Mutations in a minibinder against a bacterial HxlR-type protein

The target was a bacterial protein containing an HxlR-type helix-turn-helix domain. Its site combined an arginine-rich helical surface with neighbouring strands and a proline-containing loop. All structures and binding outcomes described here were computed, and none was measured.

Target sequence: MGTFDERRLFEEWVAVHGRDCPSRTVIEVLANKWALYVLGAIRRYERPMRFSELRRLLDGITQKMLTQTLRSLERDGLIRRDVYPTVPPRVEYGLTPLGVDVGRLTNAVAEWAVENVDQILASRSAFDEKAAEAVRPL

Starting binder, a 73-residue miniprotein: MSKEEKEKEKLREEAFKLLVEAREKFLKNKSPENKEELETAVDYFIPASADNPDYKSEYIDEVFKLRDDYLSQ

Computed backbone of the complex, before any changes:
């Protein structure tokens, strides 16, 4: 069952003629780390989140990048933006049902990264040490 | 300017006024309640100014610096 689905997926959007496949454009959520981090943050805290909360959690994100990411996720129907009539008005972002569903994938990515980070860092260090030796005269 | 452009400008100006008020209140008394009001005002201002990123940009940078300094302490 899954084997046939994987072959079909490859043909639809990995091959050259698949560039215009609508499903391929959806995978861009997984290719955008800030989108993954935003979805993961809202999922982890299990409540609607404010811009300032998300910016605080996502070290290194700029205001512009977070704003663009939130707009993109809202446009894709993965989050919803709620405005409450307080003074000042309160704005919160929560997951839609579709956003909850894709959050399972983002969680799996994060779990894999945590489990494997030490091995990856060791590989990076070995690579960098070898590259530095290559430039030294003998 | 169009009616729609004037309405967007008015909303942006109103959001900025609320932000200024919240910042002034926080500077006078750095209580958790005033911190919360400042954060709420920022959260409202960001979408209201998204189409014009230069609108009051120097002031906004100082607001973010103020919040970052407070959080780091």

Each design was made from the current lead, initially the starting binder, and compared with it. Mutations always refer to the binder.

Design 1. Glu36Ile and Ala50Gln were made together. Glu36, in the binder's second helix, had formed salt bridges with target Arg50 and Arg90, while Ala50, in the following loop, had rested against target Arg71. The pair was predicted to weaken affinity greatly and was dropped. No reliable binding arrangement emerged. Losing the salt bridges was a plausible cause, although the two mutations could not be separated.

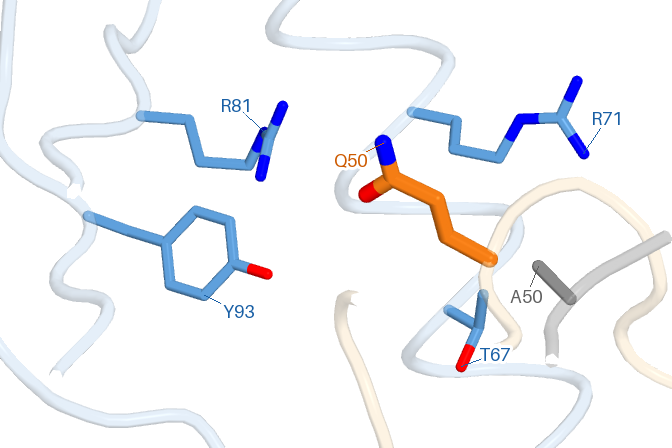
Ala50Gln near target Thr67, Arg71, Arg81 and Tyr93, with the old side chain gray, the new one orange and target residues blue. These views use one predicted model apiece and draw its polar contacts as dashes; the discussion ignores those that don't recur across predictions.

Design 2. Glu39Asp shortened a second-helix side chain that had hydrogen-bonded to target Ser52 and paired with target Arg56. It seemed not to matter for predicted binding and was not kept. Asp39 still touched Ser52 but lost both polar links, while the backbone of binder Ala50 gained a hydrogen bond to target Arg71. The retained negative charge may have sufficed near these arginines.

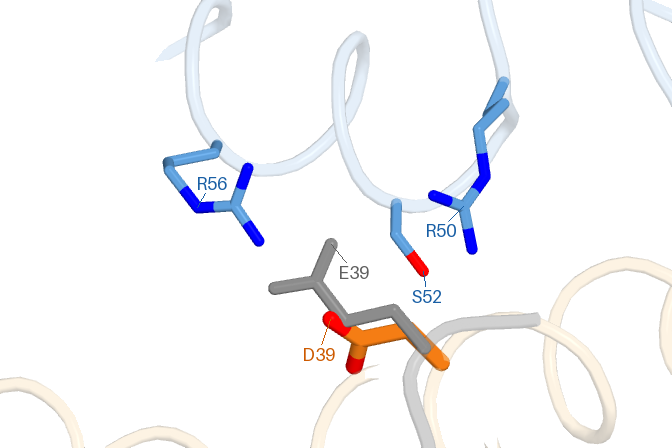
Glu39Asp with target Arg50, Ser52 and Arg56.

Design 3. Glu39Met and Asp43Gln removed two acids from the second helix. Glu39 had engaged target Ser52 and Arg56. Asp43 had paired with target Arg50, touched Phe51 and hydrogen-bonded to both the side chain and backbone of Ser52. The mutations appeared to impair modelled binding severely and were discarded. The complex could not be placed with confidence, probably because neutral residues could not sustain this charged network.

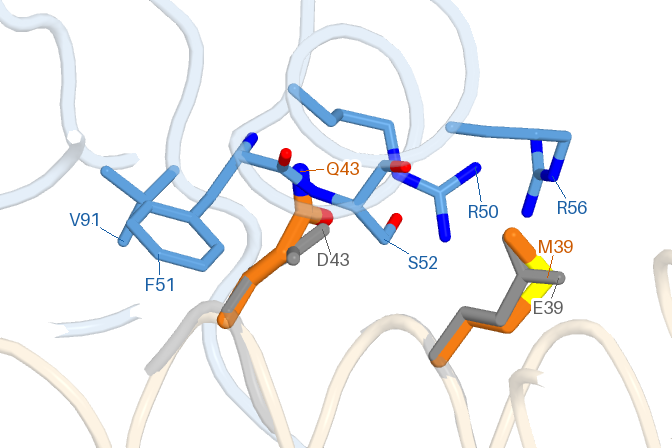
Glu39Met and Asp43Gln, laid onto the earlier pose, with target Arg50, Phe51, Ser52 and Arg56.

Design 4. Glu36Lys reversed the charge that had bridged target Arg50 and Arg90. Carrying it, the binder was predicted to bind far more weakly than the current lead, which stayed in place. No dependable pose was found. Lysine presumably replaced attraction to the two arginines with repulsion.

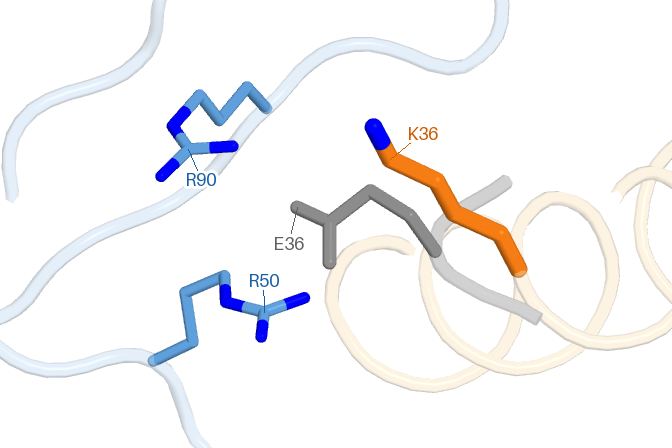
Glu36Lys with target Arg50 and Arg90.

Design 5. Ala50Lys put a long, positive side chain where the loop alanine had touched target Arg71. The computation suggested poorer binding, and the mutation was dropped. The binder's placement became uncertain. Crowding or like-charge repulsion beside Arg71 could have been responsible.

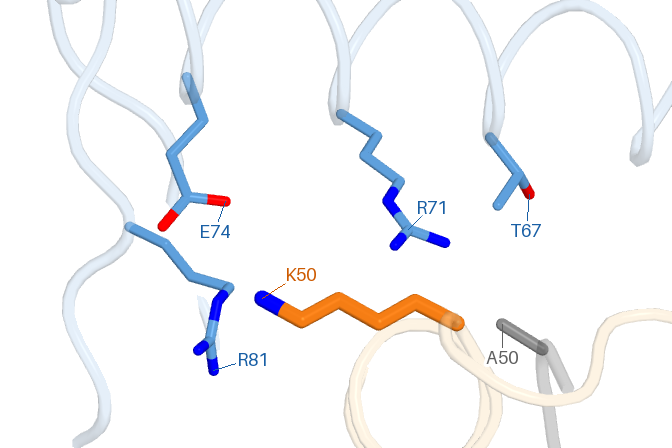
Ala50Lys with target Thr67, Arg71, Glu74 and Arg81.

Design 6. Glu37Ile replaced a second-helix acid that had lain against target Pro88. The variant was predicted to bind more tightly and became the current lead. Ile37 touched the same proline. A branched hydrocarbon probably suited the nonpolar ring better than a carboxylate, which is costly to shield from water.

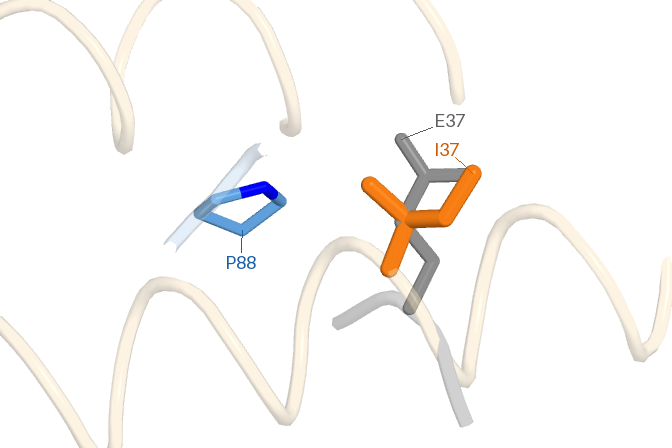
Glu37Ile with target Pro88.

Design 7. Pro47Ile changed a second-helix residue that had only grazed target Tyr93. It left predicted affinity about as it was and was not adopted. Ile47 reached target Val91, but binder Tyr44 lost its contact with that valine, so one hydrophobic contact may simply have replaced another.

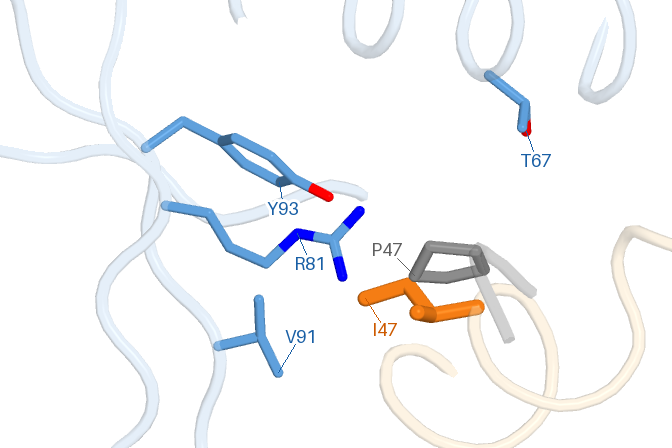
Pro47Ile with target Thr67, Arg81, Val91 and Tyr93.

Design 8. Asp51Leu replaced a loop acid that made only marginal contact with target Arg71 in the current lead. It seemed to hurt modelled binding and was set aside. Leu51 lay against target Gln68 and Arg71, and binder Pro47 met target Phe51, while binder Tyr44 lost target Val91. The added packing apparently did not repay the loss of an acid near positive charge.

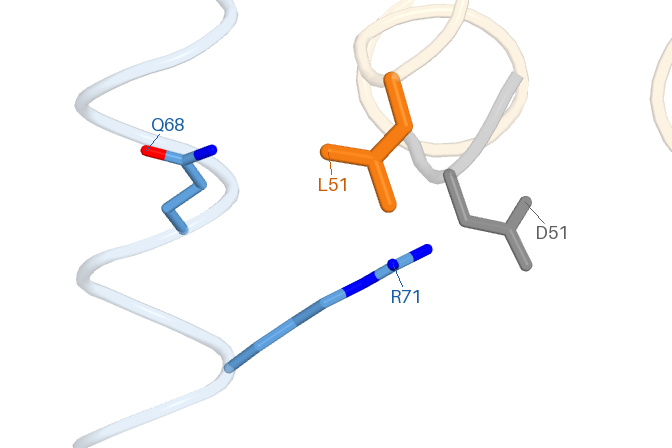
Asp51Leu with target Gln68 and Arg71.

Design 9. Glu36Lys was combined with Ala41Asn, also in the second helix. Glu36 had paired with target Arg50 and Arg90, and Ala41 had sat against target Pro88. The pair appeared to impair predicted binding greatly and was discarded. No convincing complex resulted. Glu36Lys alone had behaved similarly in design 4, so the effect of Ala41Asn remained unknown.

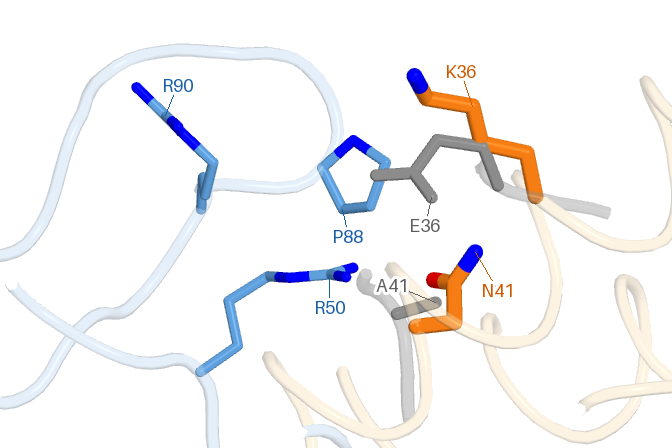
Glu36Lys and Ala41Asn with target Arg50, Pro88 and Arg90.

Design 10. Thr40Ile and Pro47Ala both altered the second helix. Thr40 had hydrogen-bonded to target Arg50 and touched Pro88 and Arg90, while Pro47 had brushed target Tyr93. With both mutations, the binder improved in predicted binding and became the current lead. Ile40 kept the Pro88 and Arg90 contacts, and Ala47 met target Val91. Target Arg50 exchanged its salt bridge to binder Glu36 for one to Glu39 and packed against Asp43, while binder Phe64 reached target Arg55. Better nonpolar coverage of Pro88 or a more regular helix without proline could have helped, but neither mutation was tested alone.

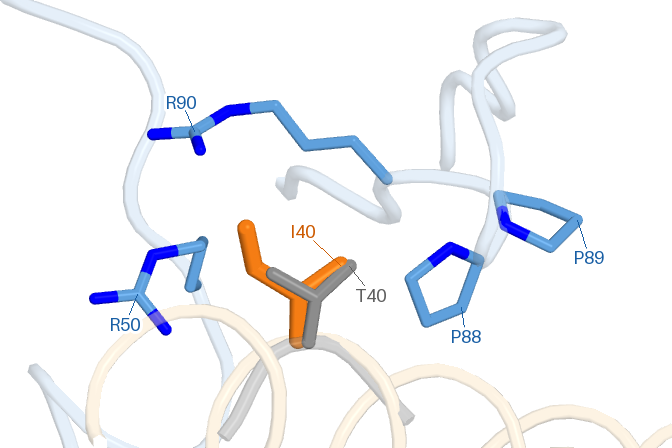
Thr40Ile with target Arg50, Pro88, Pro89 and Arg90.

Design 11. Glu39Trp replaced the acid that now bridged target Arg50 and Arg56. The modelling suggested poorer binding, and the current lead was retained. Trp39 lay against target Ser52 without either salt bridge, and binder Arg67 lost a hydrogen bond to that serine. Aromatic bulk seemed a poor substitute for negative charge.

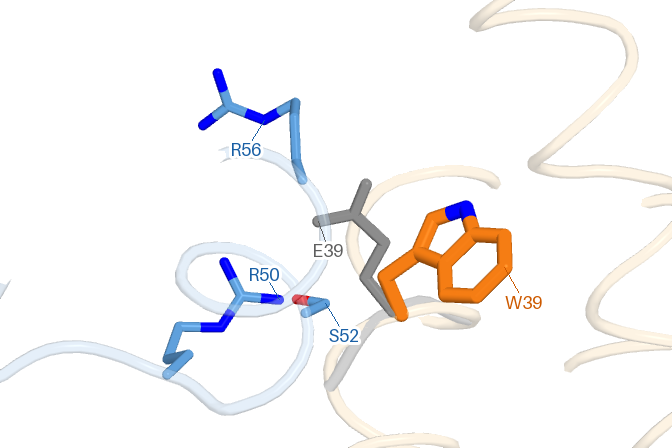
Glu39Trp with target Arg50, Ser52 and Arg56.

Design 12. Ile37Val trimmed a side chain resting on target Pro88, and Glu39Asn neutralised the partner of target Arg50 and Arg56. The variant was predicted to bind much more weakly and was dropped. Val37 still touched Pro88, but Asn39 scarcely reached Arg50, which paired with binder Glu36 again and no longer packed against Asp43. Binder Arg67 also lost its bond to target Ser52. The result fitted a need for an acid at position 39, although the smaller valine may have contributed.

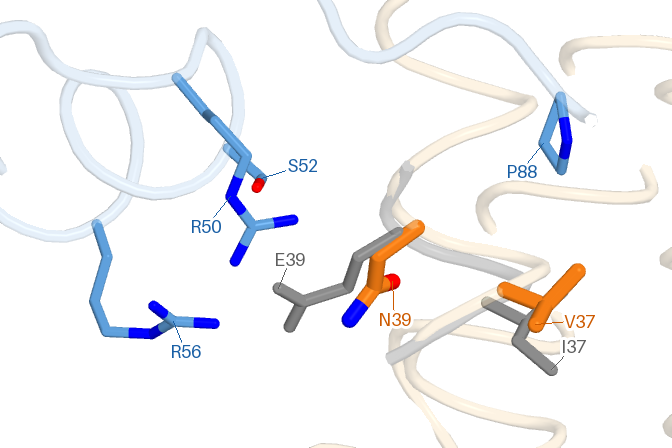
Ile37Val and Glu39Asn with target Arg50, Ser52, Arg56 and Pro88.

Design 13. Arg67Ala and Ser72Ala changed the third helix. Arg67 had hydrogen-bonded to target Ser52 while lying near the like-charged target Arg56, and Ser72 had made no lasting contact. The pair improved predicted affinity, and this design became the current lead. Neither alanine consistently touched the target. Binder Ile40 gained packing against target Arg50 as Asp43 lost it, and binder Ile46 lost target Gln63. Relief of repulsion may have outweighed the lost hydrogen bond, though a role for Ser72Ala could not be excluded.

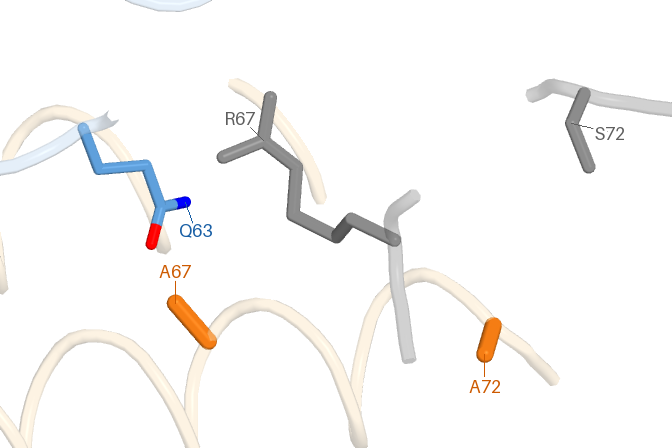
Arg67Ala and Ser72Ala, with the old binder laid onto the new pose and target Gln63 drawn.

Design 14. Tyr44Phe removed the hydroxyl from a second-helix ring that had packed against target Pro89 and Val91. It seemed to hurt predicted binding and was not kept. Phe44 touched the same two residues, so the contacts did not explain the difference.

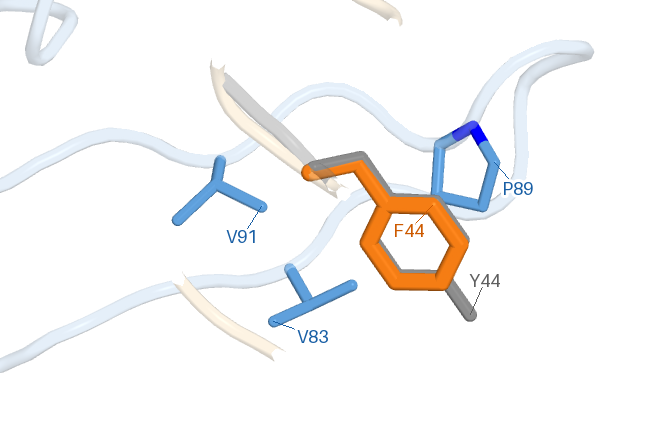
Tyr44Phe with target Val83, Pro89 and Val91.

Design 15. Leu18Glu, in the first helix, was paired with Phe64His, in the third. Leu18 had touched target Pro88, and Phe64 had covered target Gln63 and Lys64. The pair appeared to impair modelled binding severely and was discarded. No trustworthy pose remained. Both mutations made nonpolar contacts more polar, and either could have caused the loss.

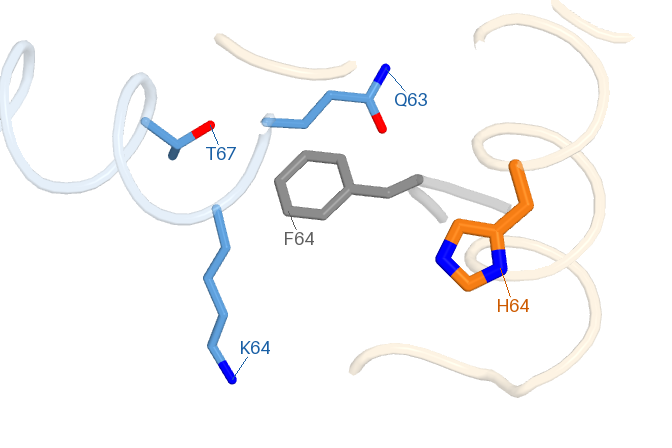
Phe64His, laid onto the earlier pose, with target Gln63, Lys64 and Thr67.

Design 16. Leu18Val shortened the leucine against target Pro88, and Asn52His replaced a loop residue that had lightly touched target Arg71. The binder was essentially unchanged in predicted binding, and the current lead stood. Val18 still reached Pro88, while His52 made no persistent contact. A smaller hydrophobic residue seemed tolerable at position 18, at least in this combination.

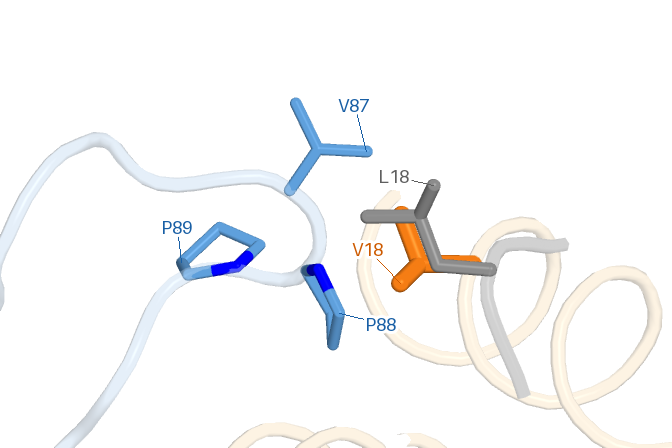
Leu18Val with target Val87, Pro88 and Pro89.

The best design overall was design 13, carrying Glu37Ile, Thr40Ile, Pro47Ala, Arg67Ala and Ser72Ala. It was predicted to bind far better than the starting binder, through a confidently modelled interface.

Final sequence: MSKEEKEKEKLREEAFKLLVEAREKFLKNKSPENKEILEIAVDYFIAASADNPDYKSEYIDEVFKLADDYLAQ

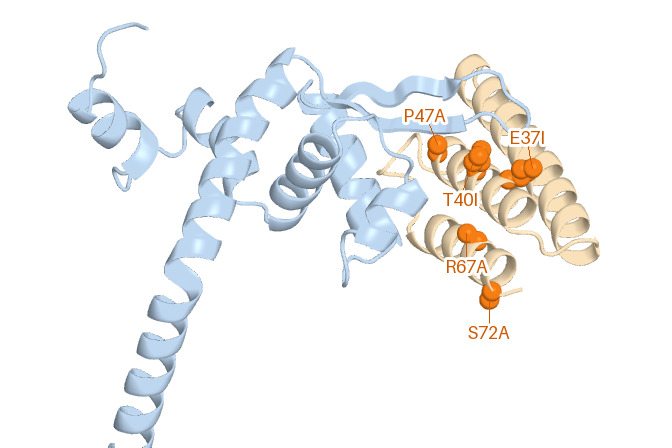
The final complex, with the target pale blue, the binder pale orange and side chains that differ from the start as orange spheres.

The predictions favored a binder whose second helix offered both a nonpolar patch and an acidic one. Binder Leu18, Ile37, Ile40 and Ala41 surrounded target Pro88, while Tyr44 covered target Pro89 and, with Ala47, Val91. Tyrosine was preferred to phenylalanine at position 44. Binder Ile46 met target Phe51, and Phe64 lay against target Gln63 and Lys64.

Acids were favored at binder positions 36, 39 and 43, facing target Arg50, Arg56 and Arg90, with Asp43 also hydrogen-bonding to target Ser52. The evidence for position 43 came from its contacts and one double mutant. Binder Asp51, Asp61 and Asp68 added salt bridges to target Arg81, Lys64 and Arg55, respectively, although only Asp51 was varied. The predictions argued against lysine at positions 36 and 50, against neutral replacements at 39 and 51, and, less directly, against arginine at 67 or polar residues at the nonpolar contacts.